The starting design, an 89-residue minibinder, lay with its second helix across a helix and neighbouring strands of the target, a sequence from the Tetrahymena thermophila oxalate/formate antiporter protein.

Target sequence: MKKIGNEGASGLNSALANCINLSNLTLNLCFNQIGEVGASGLGSALANCINLSNLTLDLDRNQIGAIGASGLGSALANCINLSNLTLSLSQKQFICFGL

Starting binder: MSPMEKVLKILEGVPEEYHDELIIIAEILLIRLRIYGPEYGFSIYPDPSVPPEAFEGLKKIVRVVMEDAGASEEDIEKKVKEVEDNYNN

The predicted pose of the binder on its target:
């Protein structure tokens, strides 16, 4: 497994910060070793996508840790227009509605 | 014990590959239920292939976050049953 670490996640977060009109987003981040700093940055970037209403994240095998997971969750809680969240684990999904 | 400490304790019985997603779900619900109150509407649709240990963890987490928000035992049992029905289709 190749580590692309926080640098790879940082590039993605910068790209997302420029996509303020997104309402539907699917991110496959499996095996990217995002870490807790990358997870927090991702959450902040997603919160800036103010029209985001539907999000699918594949987070399998990223080892973001409990602190990174909490930070991402906290940021997603603040995505005020987000109504559908799918968290995928190698095609096993949890879906939250009414966020 | 804080709600997240309870969640981390529950995760001891859950396969590690499900920990991050369950922590994310727990944190979102904890914050949203505190903001909007125990009547905050949410739905969870677990994939049927999620193993029983992870699903049991999910049900316990739903209980923890709803208790933190002051939900009645009746409302908690109703939500847990709904999640279980969604898991079993």
């Amino acid at each position: 497994m190749k580590k692309i670490g926080n640098e790879g996640a940082s590039g993605l977060n910068s790209a997302l910060a420029n996509c303020i009109n997104l309402s539907n987003l699917t991110l496959n981040l499996c095996f990217n070793q995002i870490g807790e700093v990358g997870a927090s940055g991702l959450g902040s970037a997603l919160a800036n996508c103010i029209n985001l209403s539907n999000l699918t994240l594949d987070l399998d095998r990223n080892q973001i840790g409990a602190i990174g997971a909490s930070g991402l969750g906290s940021a997603l809680a603040n995505c005020i227009n987000l109504s559908n969240l799918t968290l995928s684990l190698s095609q096993k999904q949890f879906i939250c509605f009414g966020l | 014990m804080s709600p997240m400490e309870k969640v981390l304790k529950i995760l001891e019985g859950v396969p590690e590959e499900y920990h991050d997603e369950l922590i994310i779900i727990a944190e979102i619900l904890l914050i949203r239920l505190r903001i909007y109150g125990p009547e905050y509407g949410f739905s969870i649709y677990p994939d049927p292939s999620v193993p029983p240990e992870a699903f049991e963890g999910l049900k316990k987490i739903v209980r923890v976050v709803m208790e933190d928000a002051g939900a009645s035992e009746e409302d908690i049992e109703k939500k847990v049953k709904e999640v279980e029905d969604n898991y079993n289709n």

The binder's Ile23, Glu27, Ile28 and Ile31 followed the target helix from Ala66 to Ala77, and its Arg32 hydrogen-bonded to the backbone at that helix's end. A short binder strand paired with the target's last strand, whose Phe94 rested among hydrophobic binder side chains. All structures and binding changes here were computed, not measured. Each step began from the best design so far, the parent, and only improvements were carried forward.

The first step swapped Glu21 to Ile and Glu27 to Met, and the binder was predicted to bind far more tightly. Ile21 kept the contacts with target Leu87 and Leu89 and added Ser88, while Met27 covered the same Ser70, Gly73 and Ser74 as before. Taking carboxylates off these uncharged surfaces probably made them cheaper to bury, though neither swap can be credited alone. This became the parent.

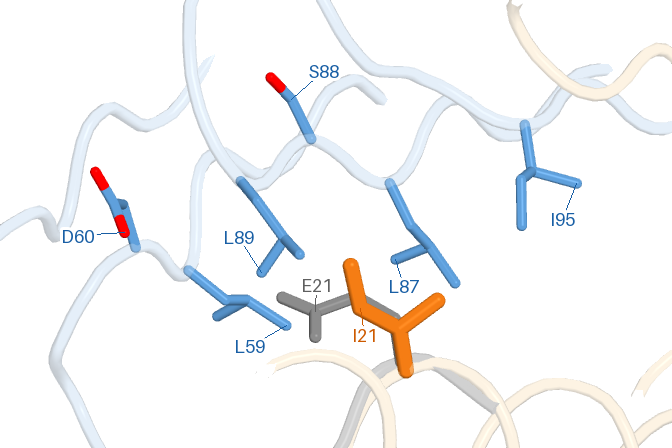
Glu21 (gray) to Ile (orange), with target residues including Leu87, Ser88 and Leu89 in blue. Only one of the repeated predictions is pictured each time, with dashes for its possible hydrogen bonds; the discussion ignores those that don't recur across predictions.

Grafting Ile23 to Met, Ile24 to Thr, Ile25 to Val and Ser43 to Thr onto the parent loosened its modelled grip. Met23 lost target Ala66 and Ser70, Thr24 traded Ala69 and Leu87 for Leu72, and Val25 let go of Leu87 and Ile95. An extra hydrogen bond from Thr43 to target Gly98 apparently could not repay the thinner hydrophobic cover.

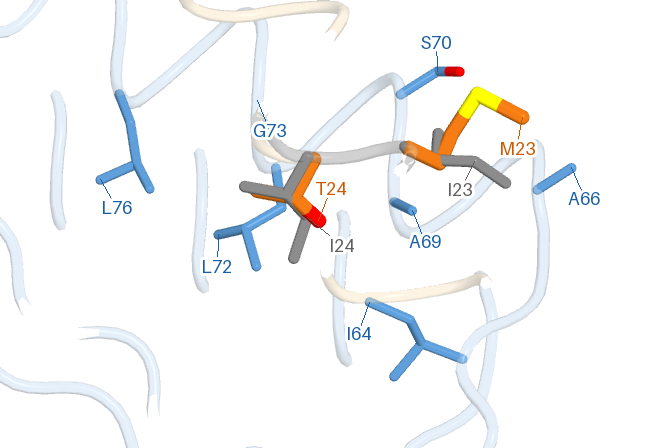
Ile24 to Thr and Ile23 to Met, near target Ala66, Ala69, Ser70 and Leu72.

Under Ile24 to Ala and Ile28 to Val, predicted affinity moved downward. Ala24 still touched target Ala69 but fell short of Leu87, and Val28 kept Gly73 and Phe97 but lost Leu76. Shortening both neighbours may have left this parent's interface underfilled.

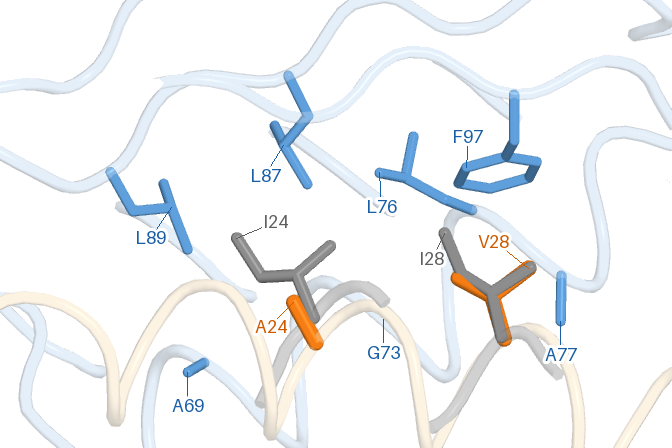
Ile28 to Val and Ile24 to Ala, facing target Ala69, Gly73, Leu76 and Leu87.

The variant with Ile24 to Ala, Tyr45 to Ala, Pro46 to Arg and Met66 to Leu was predicted to perform better than the parent. Tyr45 had been pairing with target Cys96, whereas Ala45 paired with Ile95 and touched Phe97. Ala24 again gave up target Leu87, and neither Arg46 nor Leu66 made lasting contact. A better-seated strand is one plausible explanation. All four swaps were kept.

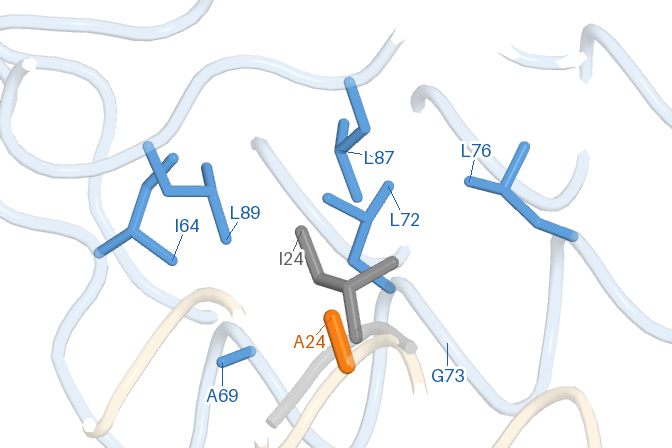
Ile24 to Ala, among target Ala69, Leu72, Leu76 and Leu87.

Taking Ile21 to Glu, Met27 to Glu and Ala45 to Tyr was computed to be strongly unfavorable. Glu21 hydrogen-bonded to the target backbone at Leu89 and Ser90, but lost Leu87 and Phe94 and sat near the like charge of Asp60. Glu27 bonded to target Ser70, and Tyr45 paired with Cys96 again. Repulsion and the cost of burying charge probably outweighed the new bonds.

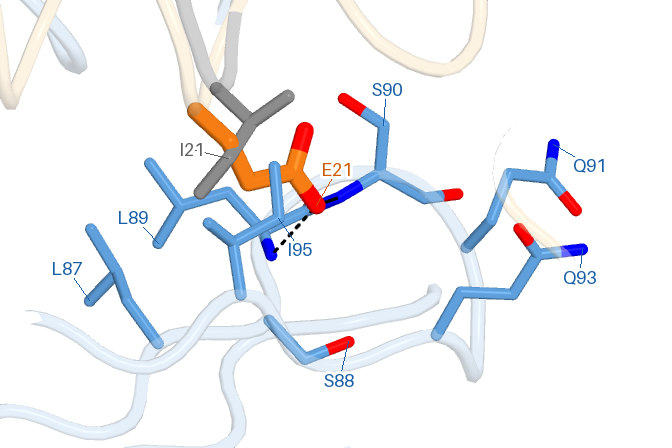
Ile21 to Glu, beside target Leu87, Leu89 and Ser90.

With Glu17 to Gln, Met27 to Glu and Leu58 to His, the binder was expected to bind more loosely. Gln17 left target Lys92, Glu27 hydrogen-bonded to Ser70 and Ser74, and His58 exchanged the leucine's contact with Phe94 for a bond to Gln93. The whole pose shifted, which makes blame hard to assign, but polar contacts again seemed poor substitutes for hydrophobic ones.

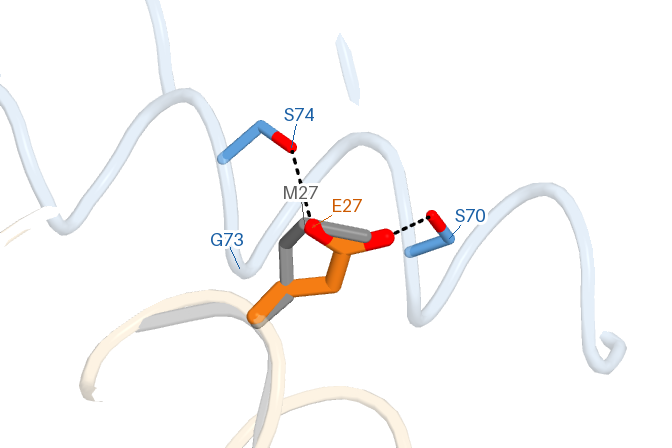
Met27 to Glu, over target Ser70, Gly73 and Ser74.

Introducing Tyr18 to Phe, Ala24 to Leu and Arg32 to Ala greatly weakened the predicted grip. The variant could not be placed reliably, so only the old contacts can be read. Tyr18 had touched target Lys92 and Phe94, and Ala24 had touched Ala69. Arg32 had bonded to the backbone of target Ala77 and Cys79, which an alanine side chain cannot do.

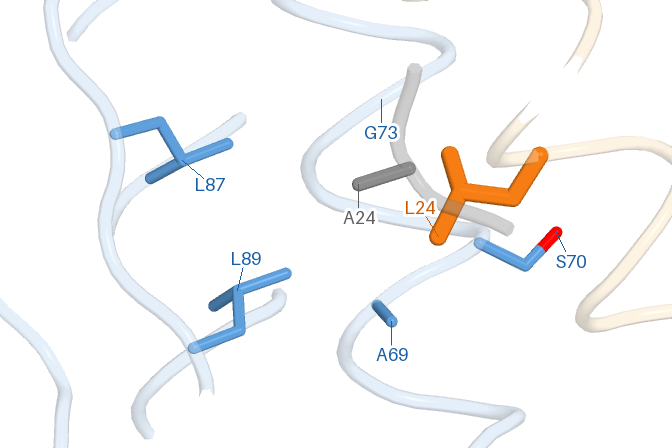
Ala24 to Leu, with target Ala69, Gly73 and Leu87.

Under Ala24 to Phe, Ile25 to Trp and Ile28 to Leu, computed affinity fell. Phe24 reached deep among target Leu72, Leu76, Leu85 and Leu87, Trp25 added Leu85 and Cys96, and Leu28 added Ala77. Elsewhere, however, the binder's Tyr18, Ser43 and Ala45 lost their packing against the target's last strand. The extra bulk may have wedged that part of the interface apart.

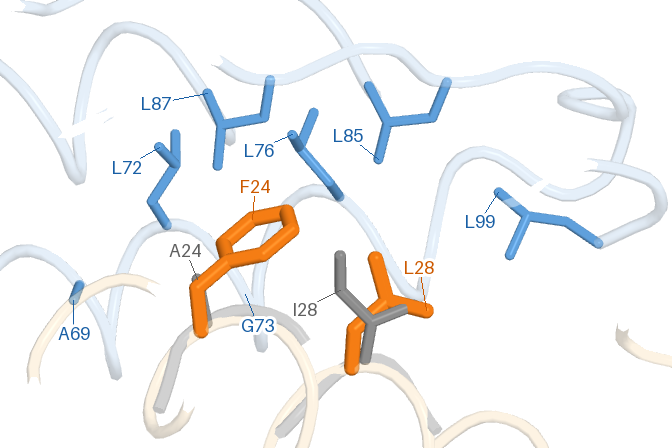
Ala24 to Phe and Ile28 to Leu, among target Leu72, Leu76, Leu85 and Leu87.

The variant with Tyr18 to Thr, Asp20 to Val, Met27 to Gln and Arg32 to Asn was predicted to perform far worse than the parent. It had no trustworthy pose. A valine side chain cannot reproduce Asp20's hydrogen bond to the backbone of target Ala66, and asparagine lacks arginine's reach, so the binder may have lost its hold on both ends of the target helix.

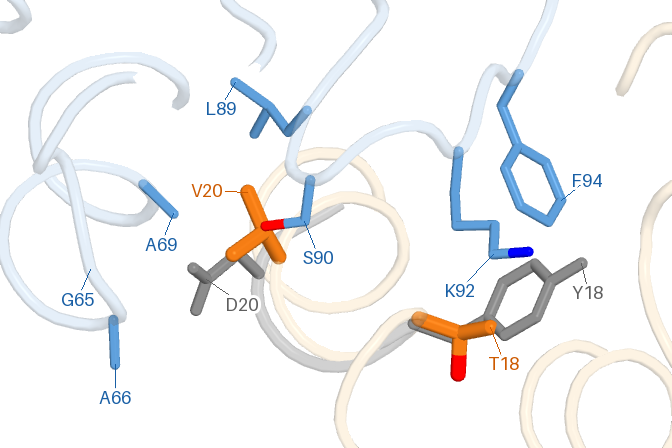
Asp20 to Val and Tyr18 to Thr, laid onto the parent's pose beside target Ala66, Lys92 and Phe94.

Swapping Ile25 to Leu and Ile35 to Arg had essentially no predicted effect. Where Ile35 had made no lasting contact, Arg35 hydrogen-bonded to target Asn78 and the backbone of Ala77. Leu25, meanwhile, gave up target Phe94 and only grazed Cys96. A gain and a loss may have cancelled, and the parent stayed.

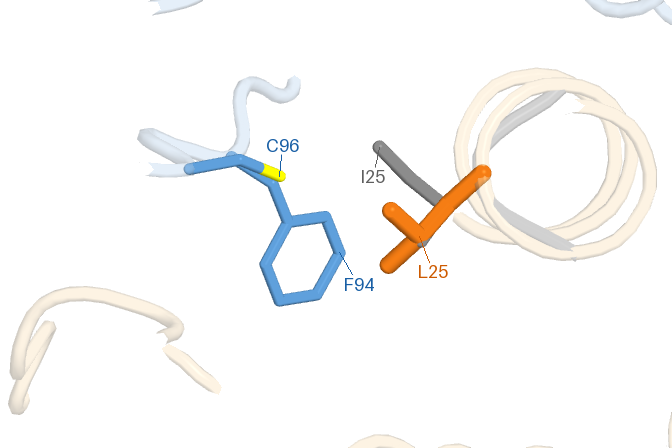
Ile25 to Leu, next to target Phe94 and Cys96.

With Ile28 to Val, Ile35 to Arg and Phe55 to Leu, the binder was expected to bind more tightly. Arg35 made the same two bonds, this time with Ile25 still in place. Val28 kept target Gly73 but lost Leu76, and position 55 had no steady contact before or after. Elsewhere, Arg46 settled against target Phe94 and Asn88 against Ile95. The added polar anchor is an attractive explanation, although no variant isolated it. This became the parent.

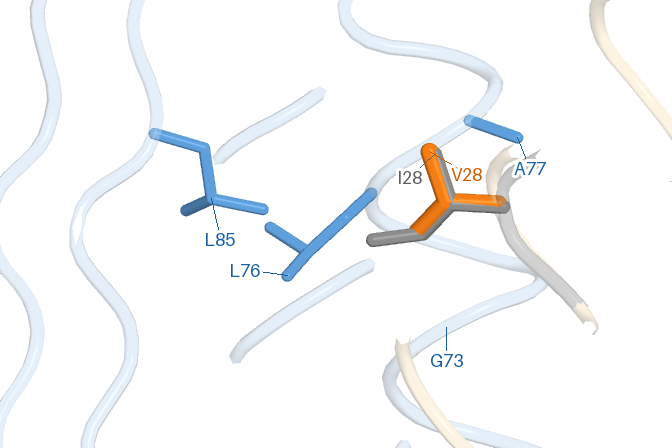
Ile28 to Val, facing target Gly73, Leu76 and Ala77.

Grafting on Glu17 to Asp, Asp20 to Glu and Phe42 to Pro left the modelled grip about unchanged. Asp17 formed a salt bridge with target Lys92, Glu20 exchanged the bond to Ala66 for bonds to Gly65 and Ser90, and Pro42 rested on Leu99. Polar contacts at the rim compete with water, which may be why rearranging them bought nothing.

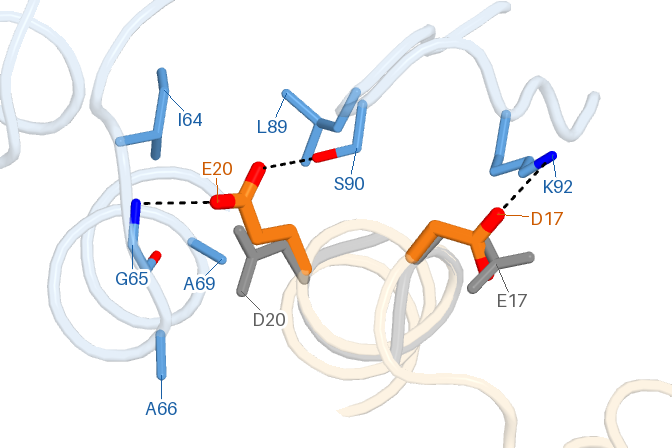
Asp20 to Glu and Glu17 to Asp, near target Gly65, Ser90 and Lys92.

Under Ile25 to Met and Arg46 to Asn, predicted affinity declined. Met25 held target Phe94 but lost Cys96, while both Asn46 and Tyr18 came away from Phe94. The likely cost was a less complete enclosure of that aromatic ring.

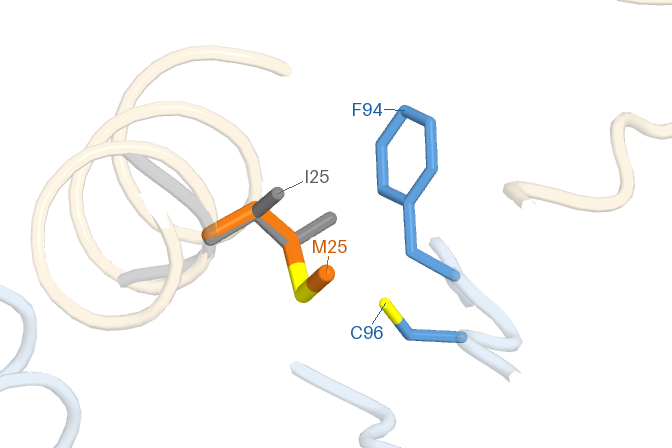
Ile25 to Met, with target Phe94 and Cys96.

The variant carrying Glu17 to Trp, Asp20 to Met and Arg32 to Val was computed to perform far worse than the parent. No dependable pose emerged. The swaps removed the side chain that had touched target Lys92, along with two that had bonded to the backbone at opposite ends of the target helix. Losing Arg32 had once more coincided with a collapse, though never as the only swap.

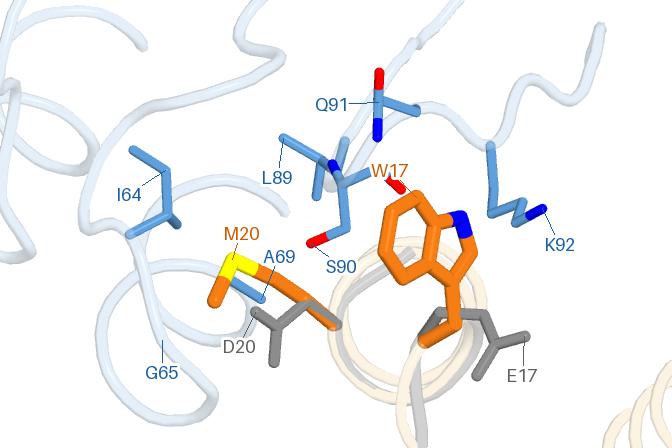
Asp20 to Met and Glu17 to Trp, laid onto the parent's pose near target Gly65, Leu89 and Lys92.

Taking Ile21 to Leu, Met27 to Glu and Arg46 to Ile was predicted to be strongly unfavorable. The placement was too uncertain for contacts to explain it. In the parent, Ile21 and Arg46 had both touched target Phe94, and Met27 had covered Gly73 and its flanking serines. Glutamate at 27 is a suspect, having featured in earlier losses.

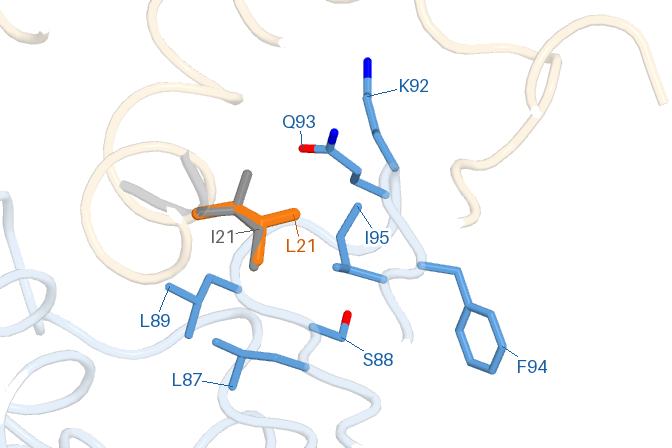
Ile21 to Leu, beside target Leu87, Leu89 and Phe94.

With Tyr40 to Ala, Arg46 to Pro, Val50 to Ile and Asn88 to Lys, the binder was expected to bind much like the parent. Ala40 released target Leu99 and Lys88 released Ile95, but Pro46 still lay against Phe94, which Ile50 only brushed. Arg32 moved its bonding from target Ala77 and Cys79 to Leu99, and Asp47 paired with Gln93. This edge seemed able to replace the contacts it lost.

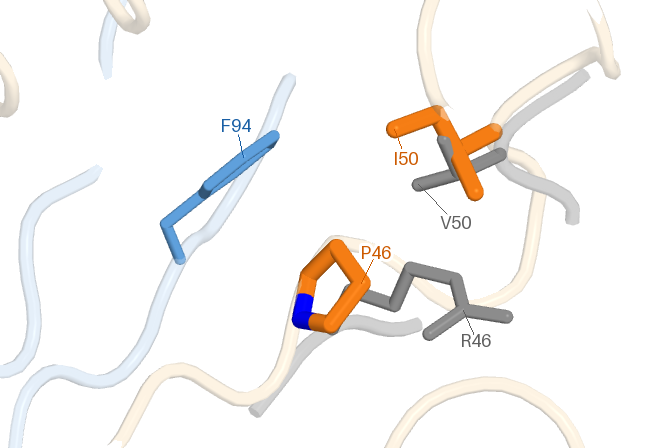
Arg46 to Pro and Val50 to Ile, around target Phe94.

Introducing Val28 to Ala, Ser43 to Asp, Ile44 to Val and Val50 to Leu sharply loosened the modelled grip. The contacts explain little here: Ala28 still touched target Gly73, Asp43 kept the pairing with Phe97, and Val44 and Leu50 both met Phe94, although Tyr18 lost it. Aspartate is a poor strand former, and its charge may have been unwelcome beside target Phe97.

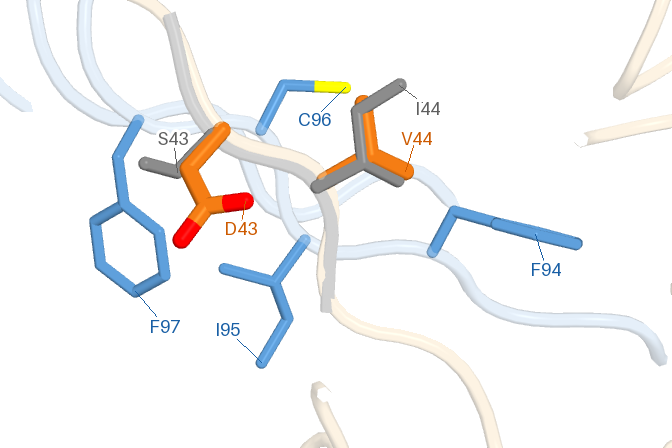
Ser43 to Asp and Ile44 to Val, along target Phe94, Ile95, Cys96 and Phe97.

Under Val28 to Tyr, Leu29 to Met, Arg35 to Tyr and Asn88 to Val, computed affinity moved downward. Tyr28 added target Leu76, Ala77 and Leu85, Val88 stayed on Ile95, and Met29 made no lasting contact. Tyr35 lost both of the arginine's hydrogen bonds, and more bulk in the middle apparently did not compensate.

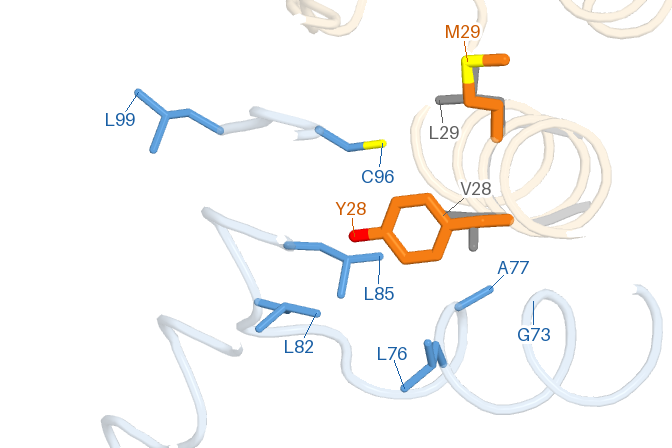
Val28 to Tyr and Leu29 to Met, near target Leu76, Ala77, Leu85 and Leu99.

The variant with Asp20 to Met, Ile21 to Phe and Ile44 to Thr was predicted to perform far worse than the parent. Met20 touched target Ile64 but lost the bond to Ala66, Phe21 traded Leu89 for Ile95, and Thr44 only skimmed the strand. The binder's Ile25 also lost target Phe94 and Cys96, suggesting that the larger ring at 21 disturbed the neighbouring packing.

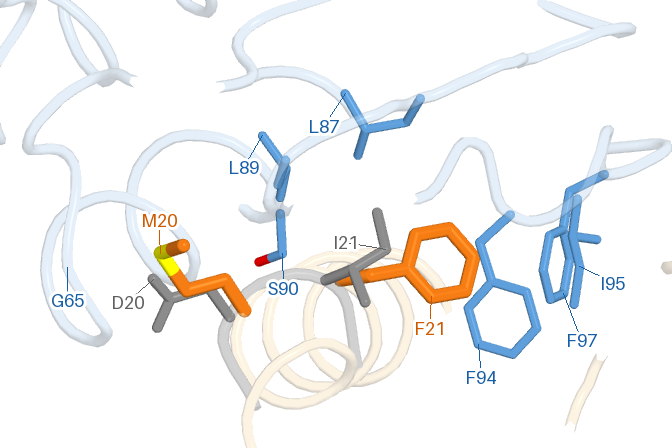
Asp20 to Met and Ile21 to Phe, among target Gly65, Leu87, Leu89 and Phe94.

The best design was therefore the one from the eleventh step, with a confidently modelled interface and far better predicted binding than the start. It carried Glu21 to Ile, Ile24 to Ala, Glu27 to Met, Ile28 to Val, Ile35 to Arg, Tyr45 to Ala, Pro46 to Arg, Phe55 to Leu and Met66 to Leu.

Final binder: MSPMEKVLKILEGVPEEYHDILIAIAMVLLIRLRRYGPEYGFSIARDPSVPPEALEGLKKIVRVVLEDAGASEEDIEKKVKEVEDNYNN

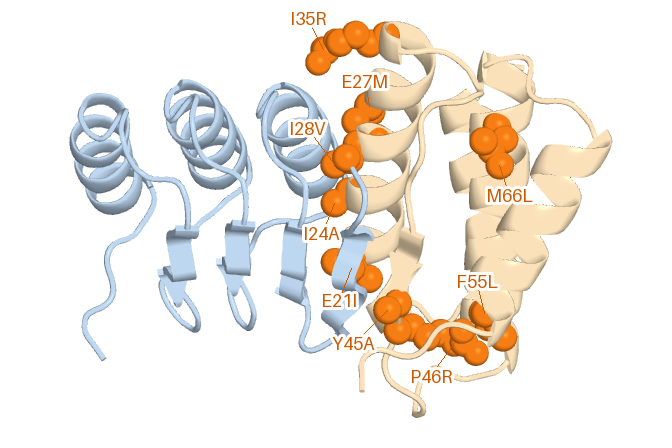
The final complex, with the target pale blue, the binder pale orange and the side chains that differ from the start as orange spheres.

Against this target, the predictions favor a binder helix with a hydrophobic face of moderate bulk and polar anchors at its ends. That means Ile21 on target Leu87 and Leu89, Ile23 and Met27 over the small residues of the target helix, and compact aliphatic side chains at 24 and 28, whose best size seemed to depend on context. They favor enclosing target Phe94 with the binder's Tyr18, Ile21, Leu22, Ile25 and Leu58, and pairing with the target strand through Ser43 and Ala45. The anchors are Asp20, bonded to the backbone of target Ala66, and Arg32 and Arg35, bonded around target Ala77, Asn78 and Cys79. Binder positions 17, 40, 42 and 88 appeared to tolerate some change.

The predictions disfavor acidic side chains at 21 and 27, and possibly 43, aromatic bulk at 21, 24, 25 and 28, and losing the hydrogen bonds at 20 or 32. Because the swaps always came in groups, each of these preferences is an inference from combined changes.